# Substitutions in an antibody Fv against a fructose-specific PTS IIB component

The target is the fructose-specific IIB component of a phosphotransferase system (PTS) from Bacillota, or possibly one domain of it.

Target sequence: MKILAVTSCPAGVAHTFMAAEAIEKAAKNAGVAIKVETQGALGIENRIGPDDIKGAAAVVLTNDIPIRERERFNSLKIFNVSSTAMIKSAPKIIEAIEEKI

The binder is an antibody Fv with a heavy chain (HC) and a light chain (LC).

Starting design: VH: EVQLVQSGAEVKKPGASVKVSCKASGFIIAFFQIHWVRQRPGQGLEWIGWILEGDGDTMFDPKFQGKARITVDASISTAYLELSRLRSDDTAVYYCSRGPARYWGQGTLVTVSS VL: AVVMTQTPLSLPVTLGQPASISCKSSQSLVDSNGYAYLNWFQQRPGQSPKRLIYLNSNRASGVPDRFSGSGSGTDFTLKISRVEAEDLGVYYCWQYKDSVRTFGQGTKLEIK

Predicted complex (target, then binder):
Amino acid sequence: MKILAVTSCPAGVAHTFMAAEAIEKAAKNAGVAIKVETQGALGIENRIGPDDIKGAAAVVLTNDIPIRERERFNSLKIFNVSSTAMIKSAPKIIEAIEEKI
Amino acid sequence: EVQLVQSGAEVKKPGASVKVSCKASGFIIAFFQIHWVRQRPGQGLEWIGWILEGDGDTMFDPKFQGKARITVDASISTAYLELSRLRSDDTAVYYCSRGPARYWGQGTLVTVSS
Amino acid sequence: AVVMTQTPLSLPVTLGQPASISCKSSQSLVDSNGYAYLNWFQQRPGQSPKRLIYLNSNRASGVPDRFSGSGSGTDFTLKISRVEAEDLGVYYCWQYKDSVRTFGQGTKLEIK
């Protein structure tokens, strides 16, 4: 059970990966468990499954483009941010999520 | 709401061990680092280490490596600090805290005296 | 390990006047986006520590706006714009950039 994140960016694979790396680092520094799924040109990586969702406190989604299979998260508290904000402000995003859970 | 409630004061002799508990409520303990911090009489805060049970990870200040052991029993939402081979300079208040050290337990006084 | 050095260790103040506490780290606490992984804690007499400031410059929920954090790199400052009686106690900086976390020595804020 953890915070979940999904990154997908129209700017391409590198930007999607940068967002995933940034939020993962911020969570580790803040001492919060996280699982990050990426949705890129080659499909879904590190896929969030039903067991992850069942135990999750919240999910943060990039909102530059619609993420695939968003309905998986309908039962969770959802935070929407741009991929640029996730890259640049991940520590602040993690703190804001922690305030709400 | 989020709470960390610690076990009561302990009096130990040098050479003994002690195990302090920290019961969490209002959150799932396995998802947050639980930190242990000590404060000796009249002195500042000293970080001991943390556990993130969900990932199976621990970290310690080198001076506590082999002296301190940190564990979690997630089924009862409780973290533990165990100190071995106690000396009189281990007399302190021991705190648990949820990282990034936002929530703190009330502290547990451990007194080591002959 | 990252060494955190606070000055002064004791800070006598007059109520209603400003106070300033310095914290220096032996390594940079700042990431590539400018976030500093430094917290400030307050410990009132007989109480557990309480987080005042996170990420160097952000006040924790419920913390009065007379508290502010600033600095970058290795040099950080906690300021209290107008000291009140409830502010007396010991203040600690704490870094969480490195996986081995460290506290400063503490600064005791006390009445002149």

The site comprises a helix end and the following loop (K28 to A33), the helical stretch from I87 toward the C-terminus, and M1, K2 and G55. Binder residues carry the prefix HC or LC, while target residues have none. Numbering is sequential along each chain and follows no antibody scheme.

Every structure and every effect on binding here comes from computation, not experiment. Each step is compared with the baseline, the best design so far, which is initially the starting design.

## Step 1: HC L52V

HC L52V has diminished predicted affinity versus the baseline and is not kept. The leucine, in CDR-H2, only grazes A33, and the valine variant cannot be placed reliably. So faint a contact does not explain the loss.

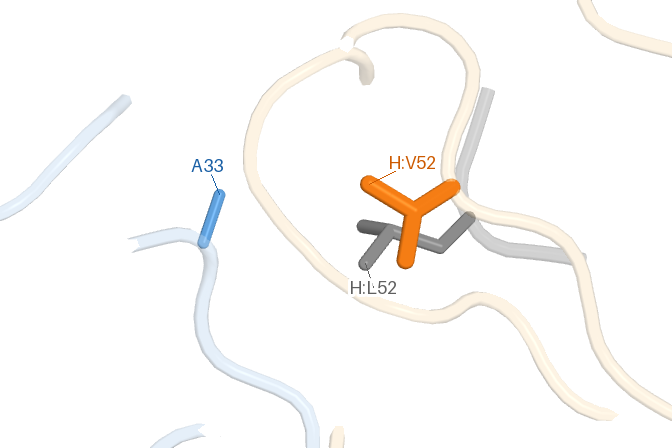
HC L52V beside A33, with the old side chain in gray, the new one in orange and the target in blue. These views use one predicted model apiece and draw its polar contacts as dashes; only those that persist from model to model count as bonds in the text.

## Step 2: HC R102Y

HC R102Y is a large loss for predicted binding, so the baseline stands. The CDR-H3 arginine forms a salt bridge with E99. The tyrosine variant has no dependable model, but a neutral, rigid ring probably suits this acidic patch less than a flexible cation does.

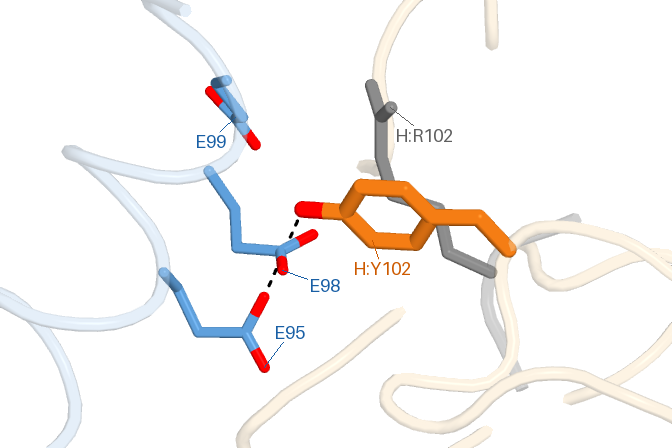
HC R102Y with target residues E95, E98 and E99.

## Step 3: HC G99N/LC Y37M

If the binder undergoes HC G99N/LC Y37M, its complex is expected to form far less readily. HC G99 in CDR-H3 brushes A30, while LC Y37 in CDR-L1 hydrogen-bonds to N29 and rests against N29 and P91. The new arrangement is uncertain. Crowding at the glycine or loss of the ring could be responsible, and both substitutions are dropped.

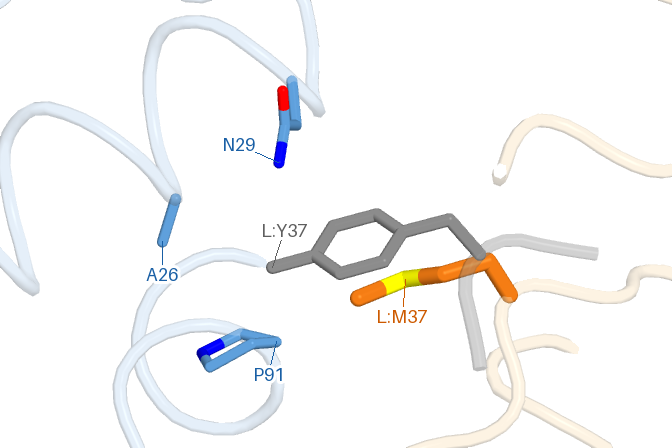
LC Y37M with target residues A26, N29 and P91.

## Step 4: LC N33M

With LC N33M, the modelled complex seems much more loosely bound, and asparagine stays. This CDR-L1 residue hydrogen-bonds to the backbone of I87 and lies against K88. Methionine is longer and lacks the amide donor, which may matter, although its position cannot be established.

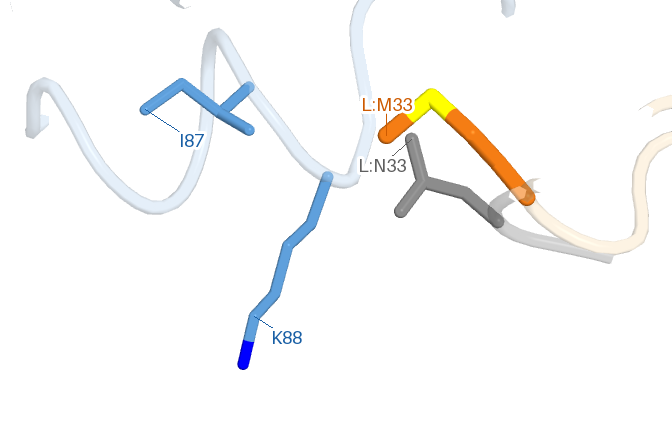
LC N33M with target residues I87 and K88.

## Step 5: LC Y96I

Predicted affinity for LC Y96I falls below the baseline, which is unchanged. The CDR-L3 tyrosine leans on N29. No trustworthy geometry emerges for isoleucine, but a wholly nonpolar side chain is plausibly a poor neighbour for that amide.

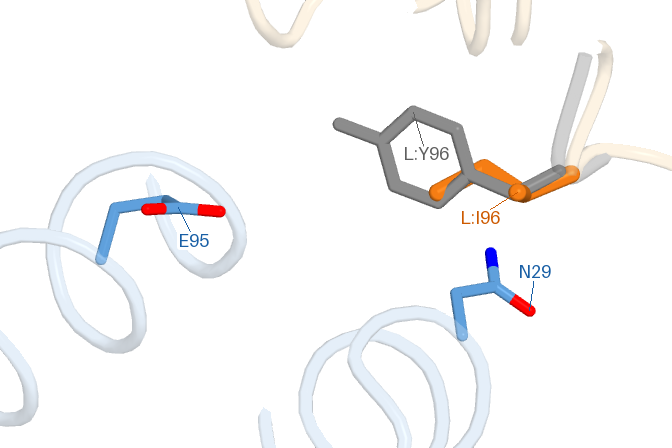
LC Y96I with target residues N29 and E95.

## Step 6: LC Y37R

LC Y37R is a large loss for computed binding and is discarded. It removes the tyrosine that bonds to N29 and sits against P91, and where the arginine would settle is unclear. Alongside step 3, this suggests that a flexible chain replaces the ring poorly, though only the present step tests the position alone.

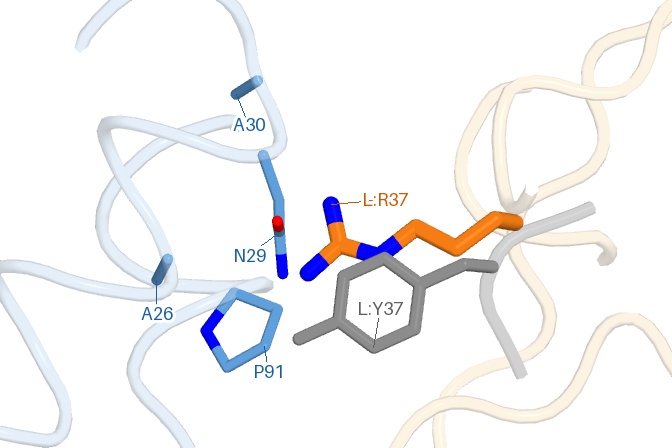
LC Y37R with target residues A26, N29, A30 and P91.

## Step 7: LC Y54I

If the binder takes LC Y54I, the complex is predicted to form less readily, so tyrosine remains. Although it belongs to the framework, LC Y54 lies against E95. The isoleucine model is too uncertain to read, but a short, branched side chain may cover the glutamate less well than a flat ring.

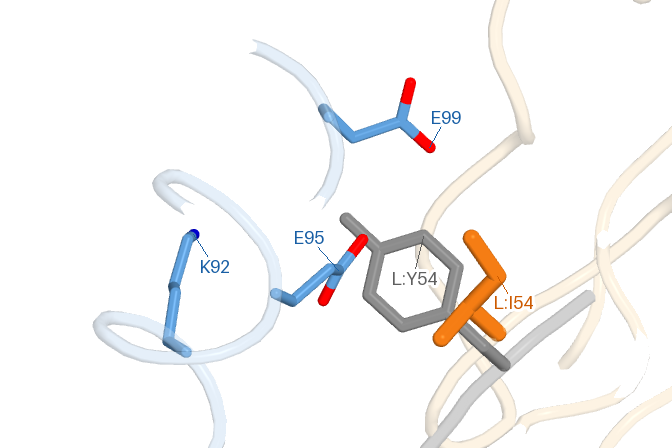
LC Y54I with target residues K92, E95 and E99.

## Step 8: HC G99F/R102P

With HC G99F/R102P, the computed complex seems far more loosely bound, and neither substitution is kept. The baseline has glycine just reaching A30 and arginine paired with E99, while the variant has no well-defined placement. Phenylalanine adds bulk, and proline removes a charge and restricts the CDR-H3 backbone. Their effects cannot be separated.

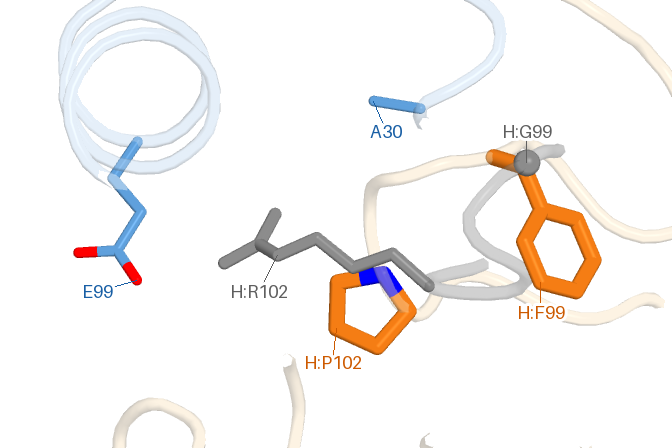
HC G99F/R102P with target residues A30 and E99.

## Step 9: LC K97L

LC K97L retains about the predicted affinity of the baseline and is not adopted. Lysine and leucine alike make only glancing contact with N29, so the side chain at this CDR-L3 position appears to contribute little.

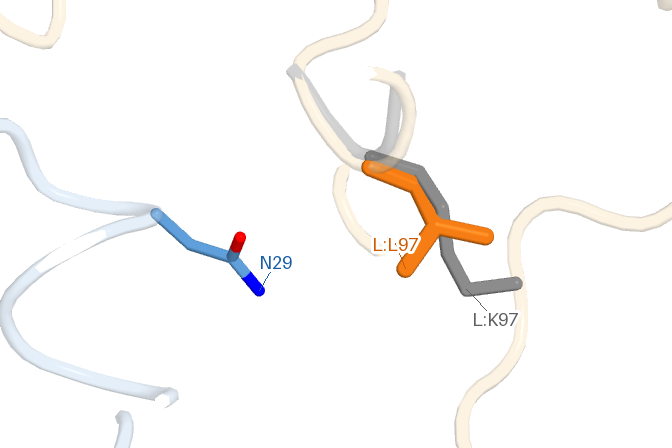
LC K97L with target residue N29.

## Step 10: HC F32Y

HC F32Y is a large gain for predicted binding and enters the baseline. The CDR-H1 ring still lies against V32 and E98, and the residue now hydrogen-bonds to E98 and the backbone of M1. The added hydroxyl probably helps by reaching polar partners without sacrificing the ring's fit.

Nearby, HC Q33 gains a hydrogen bond to the K28 backbone. HC R102 trades its salt bridge with E99 for packing against that residue and a hydrogen bond to the E98 backbone. LC Y37 loses its hydrogen bond to N29.

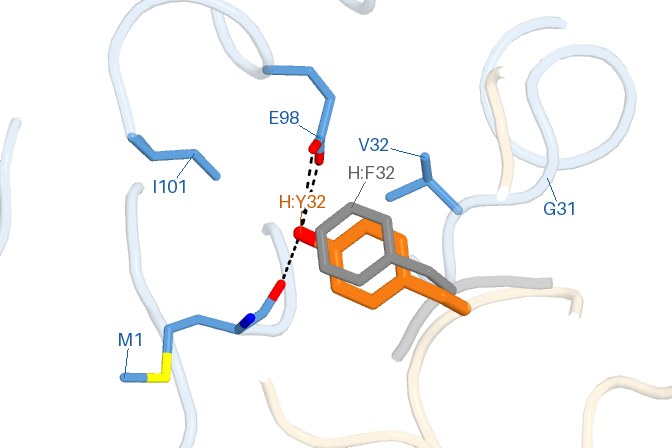
HC F32Y with target residues M1, G31, V32, E98 and I101.

## Step 11: LC L55G

If the binder undergoes LC L55G, its complex is expected to form less readily, and leucine is retained. This CDR-L2 side chain covers P91 and E95, whereas glycine makes no lasting contact. LC Y35 also lets go of S89, and LC N58 loses its hydrogen bond to K92, although HC F31 picks up contact with G55. The leucine thus seems to help seat neighbouring LC residues on the helix.

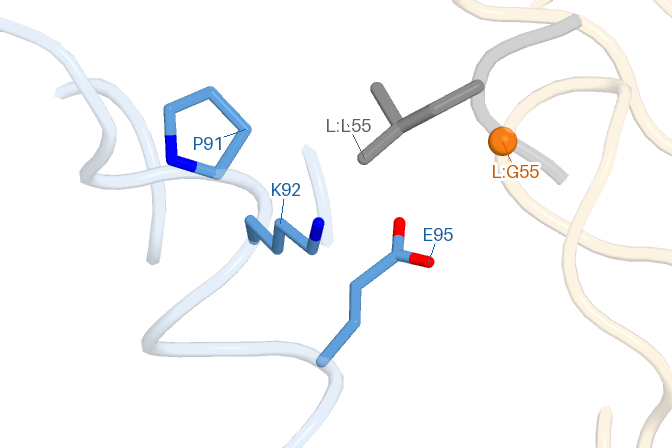
LC L55G with target residues P91, K92 and E95.

## Step 12: HC P100I

With HC P100I, the modelled complex seems much more loosely bound, so proline stays. Both residues sit against A30, and the contact changes lie elsewhere. Hydrogen bonds disappear from HC Y32 to E98, from HC Q33 to the K28 backbone and from HC R102 to the E98 backbone. New packing of HC F31 with G55 and LC L55 with K92 does not compensate. Proline may hold CDR-H3 in a shape that keeps the surrounding bonds aligned.

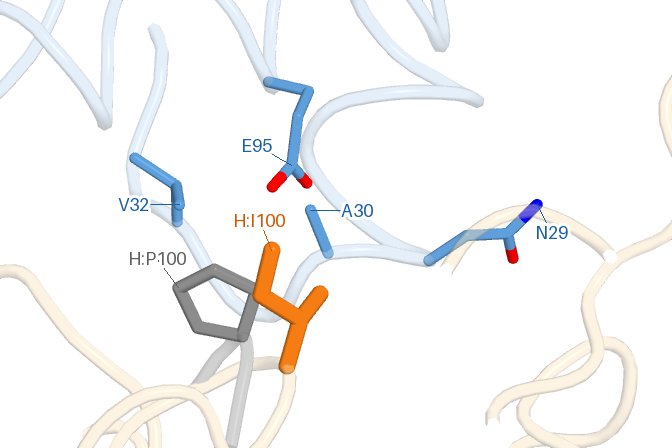
HC P100I with target residues N29, A30, V32 and E95.

## Step 13: LC Y35F

Predicted affinity with LC Y35F is about level with the baseline, which keeps its tyrosine. Phenylalanine gives up the hydrogen bond to S89 but still lies across S89, P91 and K92. At this CDR-L1 position the hydroxyl appears dispensable, perhaps because water serves as an equally good partner.

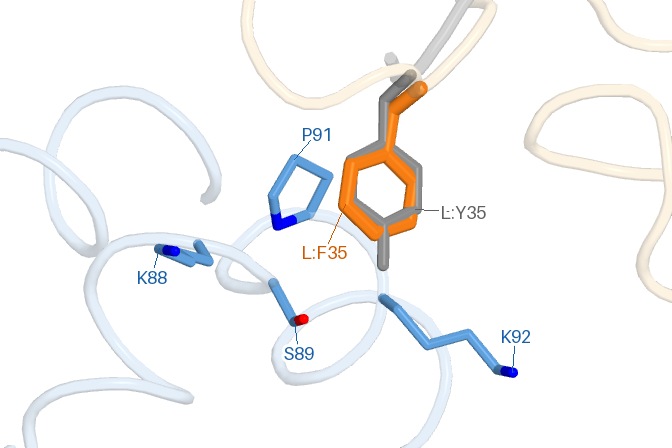
LC Y35F with target residues K88, S89, P91 and K92.

## Step 14: HC F31D

HC F31D is a gain for computed binding and joins HC F32Y in the baseline. In CDR-H1, aspartate keeps the contacts with M1 and K2 and the main-chain hydrogen bond with A33, but no longer packs against A33. Elsewhere HC P100 meets E98 and LC L55 meets K92, while LC N33 loses its bond to the I87 backbone. A negative charge may suit the surroundings of K2 and the target's N-terminus, although no salt bridge appears.

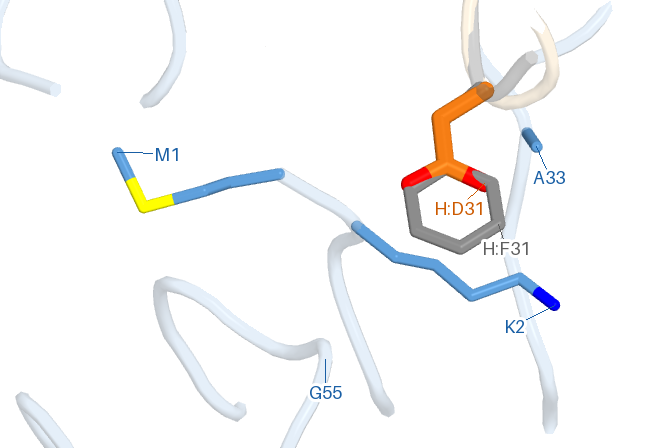
HC F31D with target residues M1, K2, A33 and G55.

## Step 15: HC I28T/LC Y96T

If the binder undergoes HC I28T/LC Y96T, its complex is predicted to form more readily, and both substitutions are carried forward. HC I28 in CDR-H1 only skims M1 and G55, and its replacement has no persistent contact. LC Y96, which in the preceding baseline rests on E95 and hydrogen-bonds to it, gives way to a threonine that bonds to N29 through both backbone and side chain. HC P100 also gains contact with E95. The bonds to N29 offer a plausible explanation, but neither substitution is tested alone, so the gain belongs to the pair.

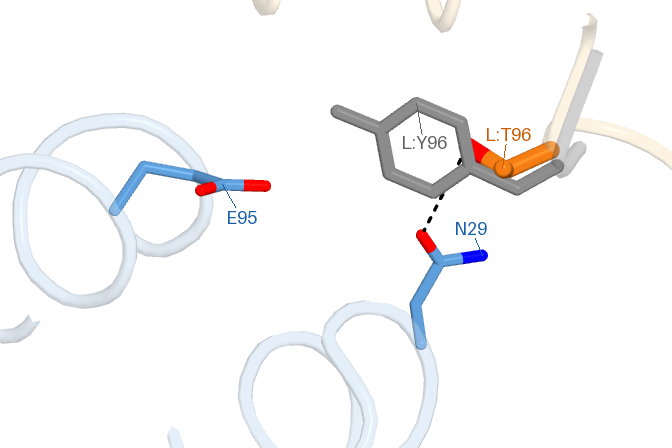
LC Y96T with target residues N29 and E95.

## Step 16: LC T96N

With LC T96N, the modelled complex seems more loosely bound, and threonine stays. Its hydrogen bonds to N29 are replaced by a bond from asparagine to the N29 backbone, and HC P100 loses contact with E95. HC L52 now packs against A33 and LC R101 bonds to the K28 backbone, without making up the difference. Polarity alone seems insufficient here, and threonine's shorter reach may fit better.

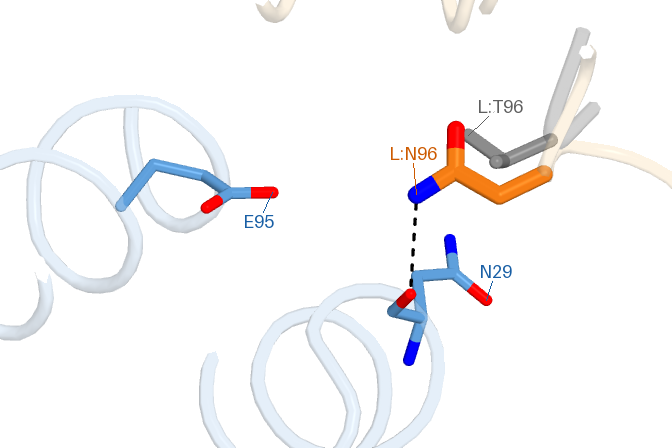
LC T96N with target residues N29 and E95.

## The design with HC I28T/F31D/F32Y and LC Y96T

The best design overall comes from step 15. It is predicted to bind far better than the starting design, and its interface is modelled with confidence.

Final design: VH: EVQLVQSGAEVKKPGASVKVSCKASGFTIADYQIHWVRQRPGQGLEWIGWILEGDGDTMFDPKFQGKARITVDASISTAYLELSRLRSDDTAVYYCSRGPARYWGQGTLVTVSS VL: AVVMTQTPLSLPVTLGQPASISCKSSQSLVDSNGYAYLNWFQQRPGQSPKRLIYLNSNRASGVPDRFSGSGSGTDFTLKISRVEAEDLGVYYCWQTKDSVRTFGQGTKLEIK

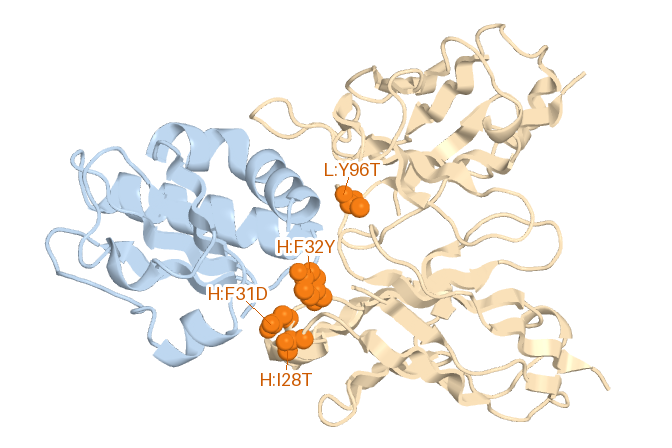
The whole final complex, with the target in pale blue, the binder in pale orange and side chains that differ from the start as orange spheres.

## What this target wants from a binder

The predictions favor a CDR-H1 that pairs its backbone with the target loop, HC D31 with A33 and HC Q33 with G31. Beside M1 and K2, they prefer aspartate to phenylalanine at HC 31. The clearest gain comes from tyrosine at HC 32, which combines a ring against V32 with a hydrogen bond to E98.

Around the acidic E95, E98 and E99, the favored design presents arginines. HC R98 and LC R51 form salt bridges, though neither is varied here, and HC R102 ends up bonding to the backbone of E98, E99 and I101. Proline at HC 100 sits against A30, E95 and E98.

Along the helix from S89 to E99, the predictions favor rings at LC 37 and LC 54 and leucine at LC 55, while either tyrosine or phenylalanine serves at LC 35. Small polar residues suit the neighbouring spots, with asparagine at LC 33 beside K88 and threonine at LC 96 beside N29, the latter introduced together with HC T28.

The predictions argue against replacing HC R102 with tyrosine, HC P100 with isoleucine, or LC Y37 and LC N33 with long flexible chains. They also disfavor trimming HC L52, LC Y54 or LC L55, and placing isoleucine or asparagine at LC 96. Enlarging HC G99 is suspect, but it is tested only alongside other substitutions.